Scientist: How does a small helical binder grip a surface where greasy leucine, valine and phenylalanine side chains lie beside charged glutamates and an arginine? That is the problem at this site on a hydrogenase maturation protease from an Acidobacteriota bacterium.

The target's sequence: MNKSGLTQHDGKALLIGIGNEWRGDDGVGILAARMIREAMIESLTVIEQSGDGAQLMEAWQGAGKVIIIDAMQSGAAPGAFRLMNAGQSPLPANILKGSSHTFGLVEAIELSRALGTLPRELFVYGIEGKQFEIGSALSAEAVKAAETLVAEFQKNV

The starting minibinder, 74 residues long: MSKEEKLSELFEEMVEALGKSPIFLLYDFFEEGELKELKDPDDPKYKEILEKHKDVKAEDFERYLKKFKKIFKE

Backbone model:
């Protein structure tokens, strides 16, 4: 991953898959990012991250448009997904699987907003997970949701 | 020290100094509809919001935001 100031952001959106592959559906953001990268969409730069706030803030520094894919645990049906526009309003508290760290995605977004460093456009696709136990596999519902999202990016870019 | 390490350490210091996560303060800025306009720690609006959080010193909050901004010099 390039350090801030060396990354070209003009004309390309930065897509960040967030998750932990060892905790079931918490790996769905990583899966989606890998699938999107394999789709070879020229308008996207794709990276994978754990959800650590410091890493996120450095990764999106200077970016004009950022797209986050992360697991969600909101009480919705497994495999449901939700698009949130964090560039225009704060995210609802406690529905995204943040990192296990005190400094995660929500903190990074809101701190960046207060500092004036938040990308102009920041979208979060939350995918509702079914199972999050250590060592569990991705659920069929999460995989299908990721596939649907990838097809959407292929059509619209 | 890397920028990531500086940010992480500074965030931990801020939480310790404030006695709580800054996210609750930042949400109050949002509730006032002014969050995206509060780019400068010296902005008087920070003082108004911080008075709602009597357990937080305004100068501590402002000092940490300035330190964060220095790490992101642009």
């Amino acid at each position: 991953m390039n350090k801030s100031g060396l990354t070209q952001h003009d004309g390309k959106a930065l897509l960040i898959g967030i998750g932990n592959e060892w905790r079931g559906d918490d790996g769905v953001g990583i899966l989606a990012a890998r699938m999107i990268r394999e789709a070879m969409i020229e308008s996207l730069t794709v990276i994978e991250q754990s959800g650590d706030g410091a890493q996120l803030m450095e990764a999106w520094q200077g970016a004009g448009k950022v797209i986050i894919i992360d697991a969600m645990q909101s009480g919705a049906a497994p495999g449901a997904f939700r698009l949130m526009n964090a560039g225009q309003s704060p995210l609802p508290a406690n529905i995204l699987k943040g990192s296990s760290h005190t400094f995660g995605l929500v903190e990074a977004i809101e701190l960046s907003r207060a500092l004036g460093t938040l990308p102009r456009e920041l979208f979060v696709y939350g995918i509702e997970g079914k199972q999050f136990e250590i060592g569990s596999a991705l659920s069929a519902e999460a995989v299908k949701a990721a596939e649907t999202l990838v097809a959407e990016f292929q059509k619209n870019v | 020290m890397s920028k990531e390490e500086k940010l992480s350490e500074l965030f931990e210091e801020m939480v310790e100094a404030l006695g709580k996560s800054p996210i609750f303060l930042l949400y109050d800025f949002f509730e006032e509809g002014e969050l995206k306009e509060l780019k400068d720690p010296d902005d008087p609006k920070y003082k108004e919001i911080l008075e709602k959080h009597k357990d937080v010193k305004a100068e501590d909050f402002e000092r940490y935001l300035k330190k964060f901004k220095k790490i992101f010099k642009e």

Colleague: It has to cover the nonpolar patches without stranding the charges away from water. All structures and binding effects here come from a model's assessment of the interface, not from measurement.

Scientist: What does Glu4Ser/Phe11Tyr, in the binder's first helix, do?

Colleague: It is predicted to boost binding greatly and becomes the running best. Glu4 sits near the target's Glu58, a like charge. Ser4 removes that likely repulsion and hydrogen-bonds to Glu58, still touching Ala54 and Gln55. Tyr11 keeps the old ring's contacts with target Phe103 and Glu107 but loses Thr102. Either edit could contribute.

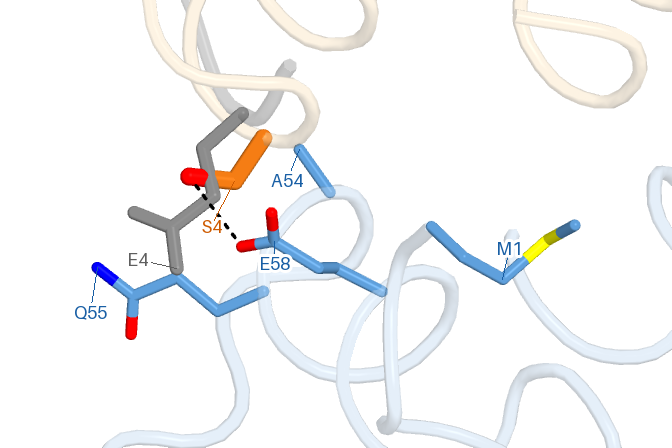
Glu4Ser near target Ala54, Gln55 and Glu58, with the old side chain gray, the new one orange and target residues blue. Each close-up shows one of several predicted models, with close polar atoms joined by dashes; the description keeps to bonds found in a majority of the models.

Scientist: And Phe68Trp/Phe72Asp, in helix 4?

Colleague: This mutant is predicted to diminish binding sharply. Phe68 rests against target Leu111 and Leu115, and Phe72 against Met57, Gln61, Leu115 and Thr117. The mutant cannot be placed reliably, so its contacts are unknown. A charge on this largely greasy patch is plausibly costly, and tryptophan may be too bulky.

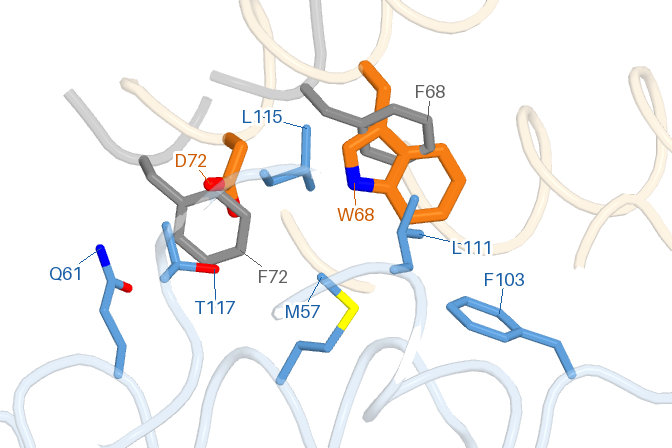
Phe68Trp/Phe72Asp with target Met57, Gln61, Leu111 and Leu115.

Scientist: What about Glu62Ile/Leu65Ile, in the same helix?

Colleague: The pair is predicted to boost binding, so it joins the running best. Position 62 has no lasting contact either way, and Ile65 touches target Leu115 as leucine did. Binder Ser4 gains a backbone hydrogen bond to Glu58, while Lys69 leaves Leu115 and Phe72 loses its backbone bond to Gln61. These contacts don't explain the gain.

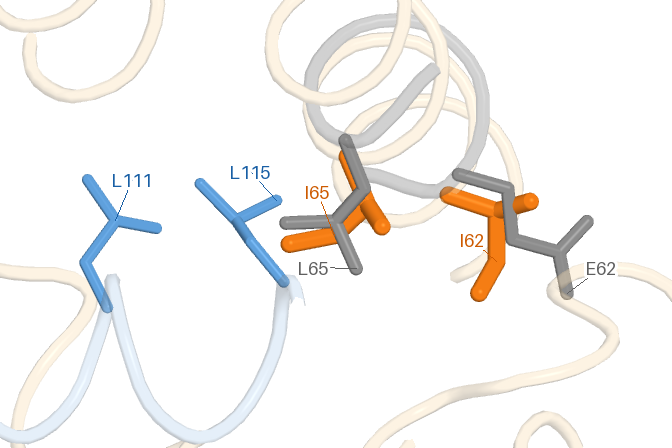
Glu62Ile/Leu65Ile with target Leu111 and Leu115.

Scientist: How does Tyr27Leu/Glu37Ala, in helix 2 and the following loop, compare?

Colleague: Predicted binding is essentially unchanged, and the running best stays. Leu27 retains target Pro90 and Glu110 but gives up tyrosine's hydrogen bonds to the backbone of Leu91 and Ala93. Ala37 loses glutamate's contacts with Leu115 and Gly116. Those interactions seem dispensable, unless offset, perhaps by binder Lys69 returning to Leu115.

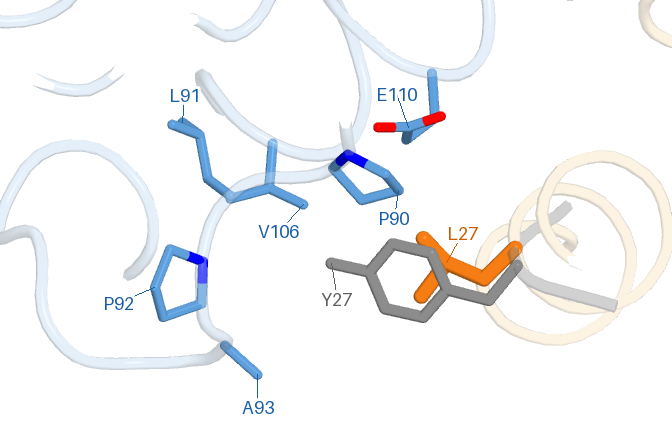
Tyr27Leu beside target Pro90, Leu91, Ala93 and Glu110.

Scientist: And Glu37Phe/Leu50Phe, in that loop and helix 3?

Colleague: Together they are predicted to boost binding, and both are carried forward. Neither new ring holds a contact with the target. Binder Glu34 takes over Leu115 and Gly116 from Glu37, and Tyr27 reaches Val106, while Leu38 lets go of Ala114. The benefit may be indirect, through a resettled loop.

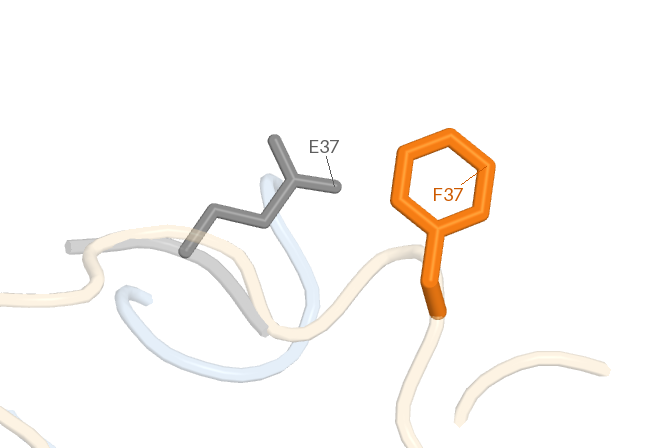
Glu37Phe, with the old binder overlaid on the new pose and no target residue near enough to draw.

Scientist: What happens with Glu34His/Leu35Ile, both in the loop?

Colleague: They are predicted to diminish binding. In the running best, Glu34 and Leu35 make backbone-to-backbone hydrogen bonds with target Arg113 and Ala114, respectively. Neither replacement stays in touch with the target. Side chains influence backbone shape, so the loop may no longer line up.

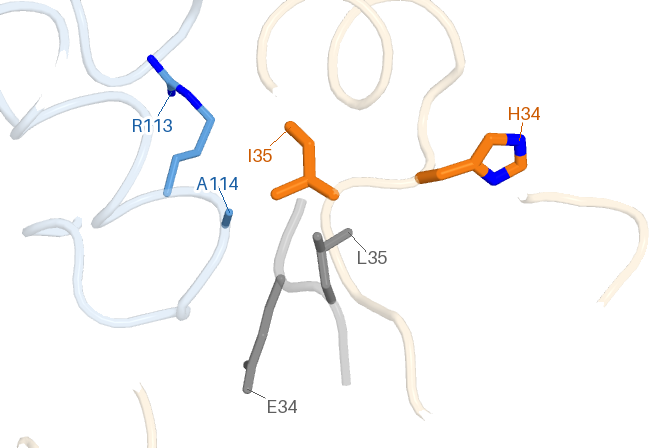
Glu34His/Leu35Ile with target Arg113 and Ala114, the old binder overlaid on the new pose.

Scientist: What of Tyr11His/Phe30Tyr, in helices 1 and 2?

Colleague: That combination is predicted to diminish binding substantially. The smaller, more polar His11 keeps target Phe103 but loses Glu107. Tyr30 preserves phenylalanine's contacts with Ser89, Pro90 and Arg113 and adds a hydrogen bond to the Gln88 backbone. However, the binder's loop loses its bond to Ala114 and its contacts with Leu115 and Gly116. An added hydrogen bond need not pay for losses elsewhere.

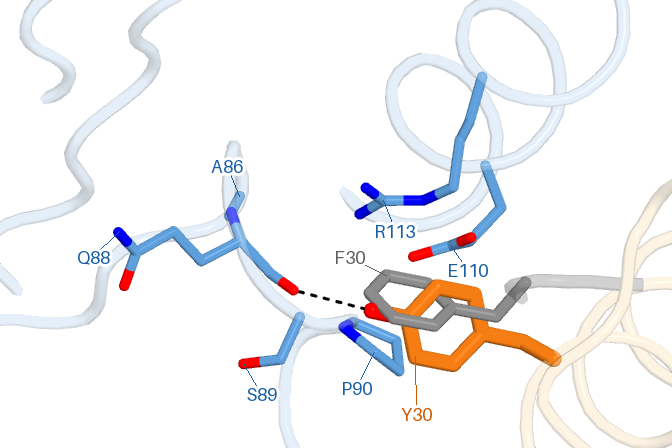
Phe30Tyr with target Gln88, Ser89, Pro90 and Arg113.

Scientist: How about Glu34Asp/Leu35Phe?

Colleague: It is predicted to diminish binding by a wide margin. Both loop residues disengage, losing their backbone bonds to target Arg113 and Ala114. Aspartate keeps the charge and phenylalanine stays hydrophobic, which suggests that length and shape matter here.

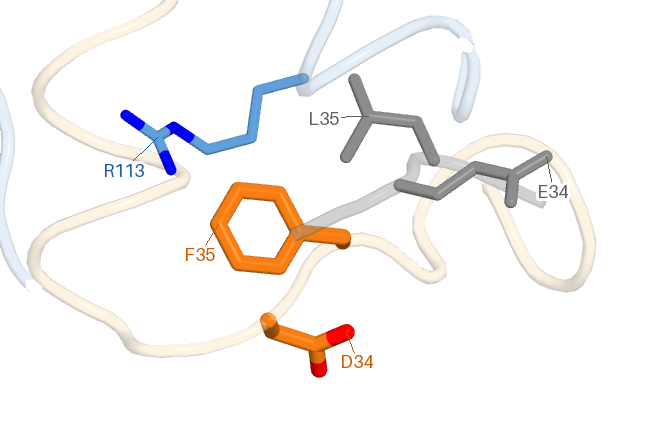
Glu34Asp/Leu35Phe with target Arg113, the old binder overlaid on the new pose.

Scientist: And Leu35Val/Phe68Thr?

Colleague: This too is predicted to diminish binding severely. No dependable bound arrangement emerges. Valine shortens the loop residue that meets target Ala114, and threonine puts a small polar group where a ring covered Leu111 and Leu115. Losing nonpolar cover is a plausible cause, at either position.

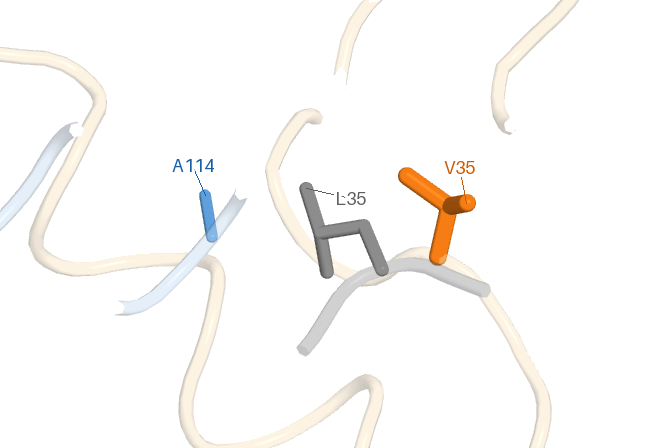
Leu35Val with target Ala114, the mutant overlaid on the earlier design's pose.

Scientist: What does Phe30Leu/Glu34Gly do?

Colleague: The mutant is predicted to diminish binding markedly. Leu30 still meets target Pro90 and Arg113 but misses Ser89. Gly34 drops away from the target, and neighboring Leu35 loses its bond to Ala114. Glycine's flexibility may loosen the loop, though the missing ring could also matter.

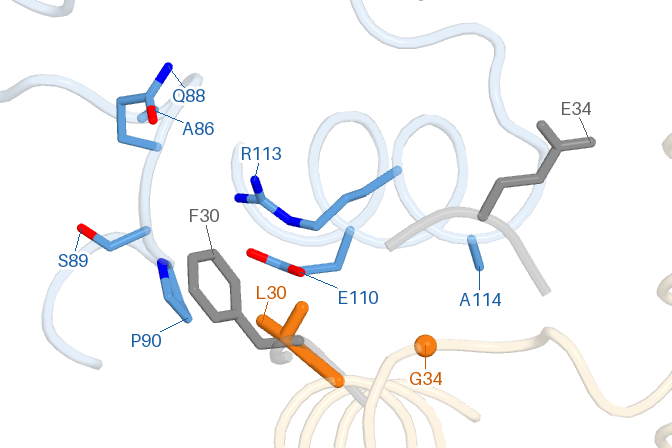
Phe30Leu/Glu34Gly with target Ser89, Pro90, Arg113 and Ala114.

Scientist: And Tyr27Ala/Phe30Val, both on helix 2?

Colleague: They are predicted to diminish binding heavily. Ala27 loses tyrosine's contacts with target Pro90, Val106 and Glu110, and Val30 keeps Pro90 and Arg113 but not Ser89. Leucine at 27 was tolerated in an earlier mutant, so I infer that this face needs bulk, though not necessarily a ring at 27.

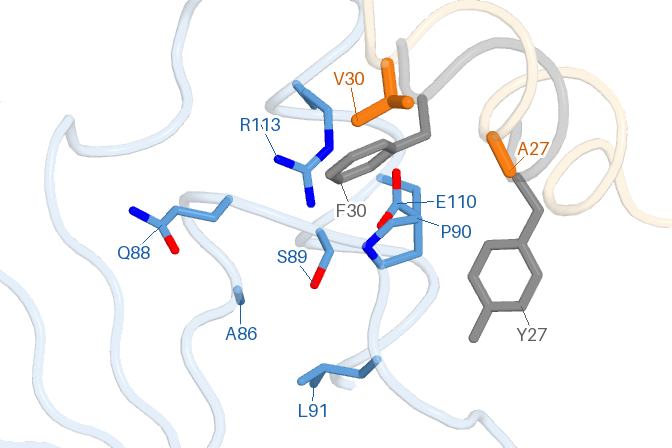
Tyr27Ala/Phe30Val with target Ser89, Pro90, Glu110 and Arg113.

Scientist: Where does Phe30Tyr/Glu34Leu land?

Colleague: Behind the running best: it is predicted to diminish binding. Tyr30 again bonds to the target's Gln88 backbone. Leu34 touches Ala114 in place of Arg113, Leu115 and Gly116, and binder Leu35 loses Ala114. The new contacts apparently cannot replace the loop's backbone pairing.

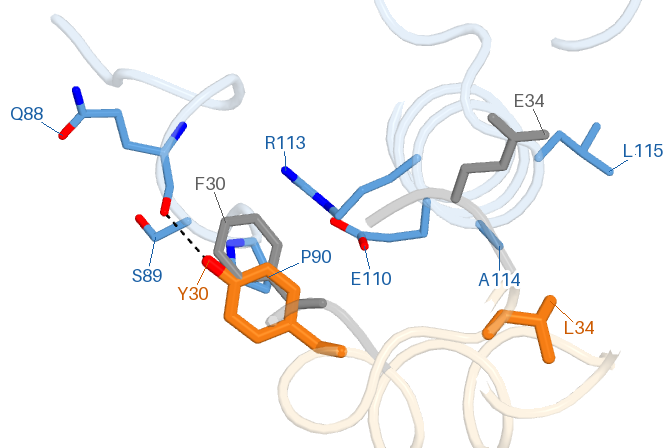
Phe30Tyr/Glu34Leu with target Gln88, Pro90, Arg113 and Ala114.

Scientist: What about Leu7Ile/Glu34Leu?

Colleague: It is predicted to diminish binding strongly. In helix 1, Ile7 adds target Met57 and Phe103 to leucine's contact with Ala54, but Leu34 comes with the same loop losses as before. This mutant falls further than the previous one, so isoleucine's branching might suit the helix poorly, but neither mutant isolates an edit.

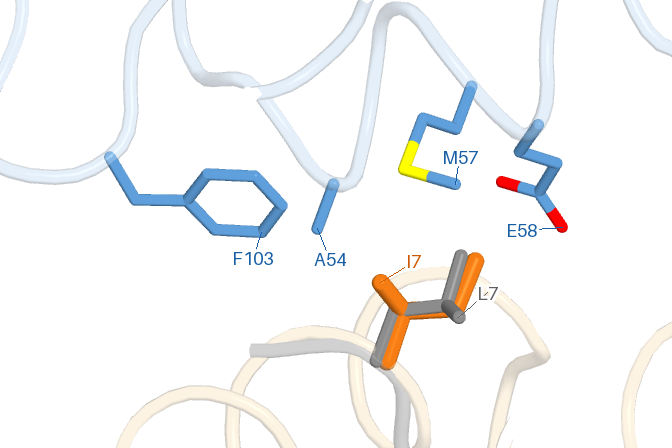
Leu7Ile with target Ala54, Met57 and Phe103.

Scientist: And Tyr11Lys/Phe30Asn?

Colleague: The pair is predicted to diminish binding steeply. The binder finds no trustworthy placement. Polar side chains replace the ring against target Phe103 and Glu107 and the ring against Ser89, Pro90 and Arg113. Lysine could in principle pair with Glu107, but the lost packing probably outweighs that.

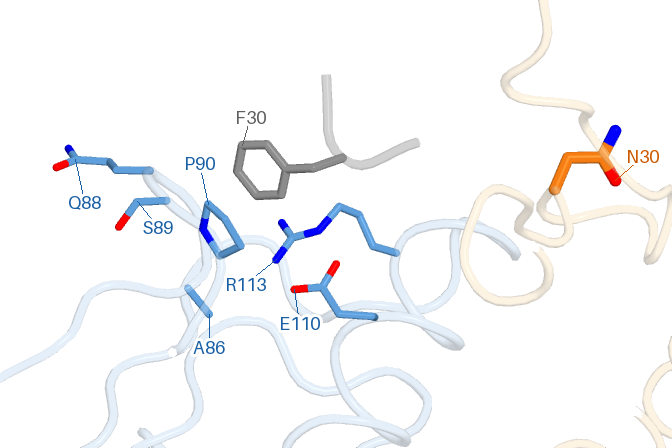
Phe30Asn with target Ser89, Pro90 and Arg113, the mutant overlaid on the earlier design's pose.

Scientist: How does Glu34Asp/Lys69Met fare?

Colleague: These edits are predicted to diminish binding greatly. Asp34 again detaches from the target, and the Leu35 bond to Ala114 disappears too. In helix 4, Met69 only grazes target Leu115, which lysine lay against. Both mutants containing Asp34 fall far, which casts suspicion on the shorter acid without proving it responsible.

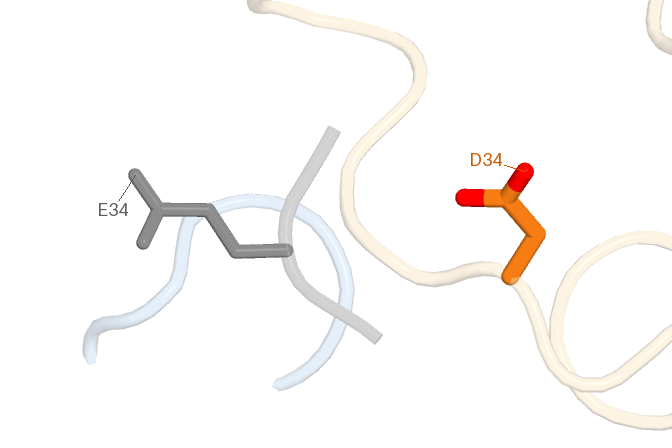
Glu34Asp, with the old binder overlaid on the new pose and no target residue close enough to show.

Scientist: And Lys3Val/Gly33Asp, in helix 1 and the loop?

Colleague: This mutant is predicted to diminish binding sharply. Val3 touches target Glu58 and makes a backbone hydrogen bond with it, but loses lysine's bond to Gln61 and its favorable charge. Gly33 brushes Arg113 and Ala114, whereas Asp33 stays clear, perhaps because the turn needs glycine. The binder also settles differently, with Ile23 leaving target Val106 and Leu26 leaving Glu110 and Leu111.

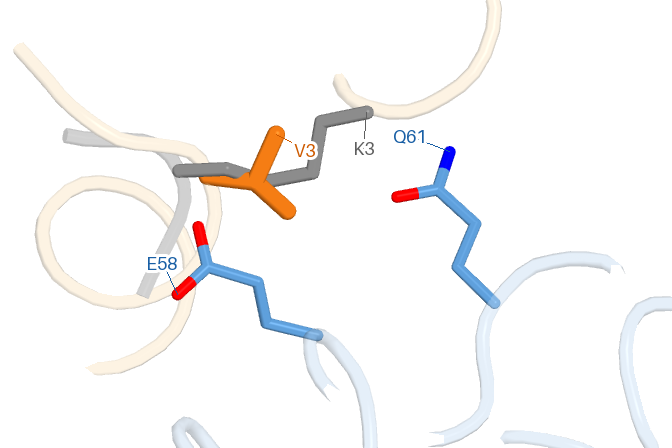
Lys3Val with target Glu58 and Gln61.

Scientist: Which design comes out best overall?

Colleague: The one carrying Glu4Ser/Phe11Tyr/Glu37Phe/Leu50Phe/Glu62Ile/Leu65Ile. It is predicted to bind far better than the start, with a confidently modelled interface.

Its sequence: MSKSEKLSELYEEMVEALGKSPIFLLYDFFEEGELKFLKDPDDPKYKEIFEKHKDVKAEDFIRYIKKFKKIFKE

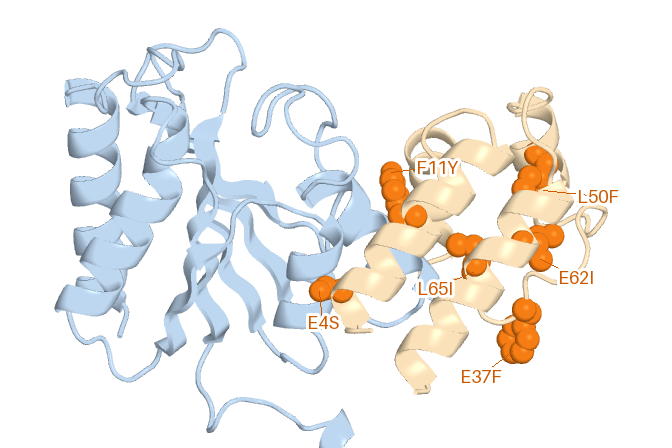
The final complex, with the target pale blue, the binder pale orange and side chains that differ from the start as orange spheres.

Scientist: So what does this target want from a binder?

Colleague: Since the edits came in pairs, individual preferences are inferences. On binder helix 1, the predictions favor Lys3 and a small neutral Ser4 by target Glu58 and Gln61, Leu7 against Ala54, and a large aromatic at 11 against Phe103. On helix 2, they favor hydrophobic Ile23 and Leu26 along the target helix spanning Val106 to Leu111, with bulk at 27 and phenylalanine at 30 over Pro90. In the loop, they favor keeping Gly33, Glu34 and Leu35, preserving the backbone pairing with target Arg113 and Ala114. On helix 4, they favor Phe68, Lys69 and Phe72 around target Leu115. They argue against an acid facing Glu58, small or strongly polar replacements for the interface rings, and even conservative swaps that unseat the loop.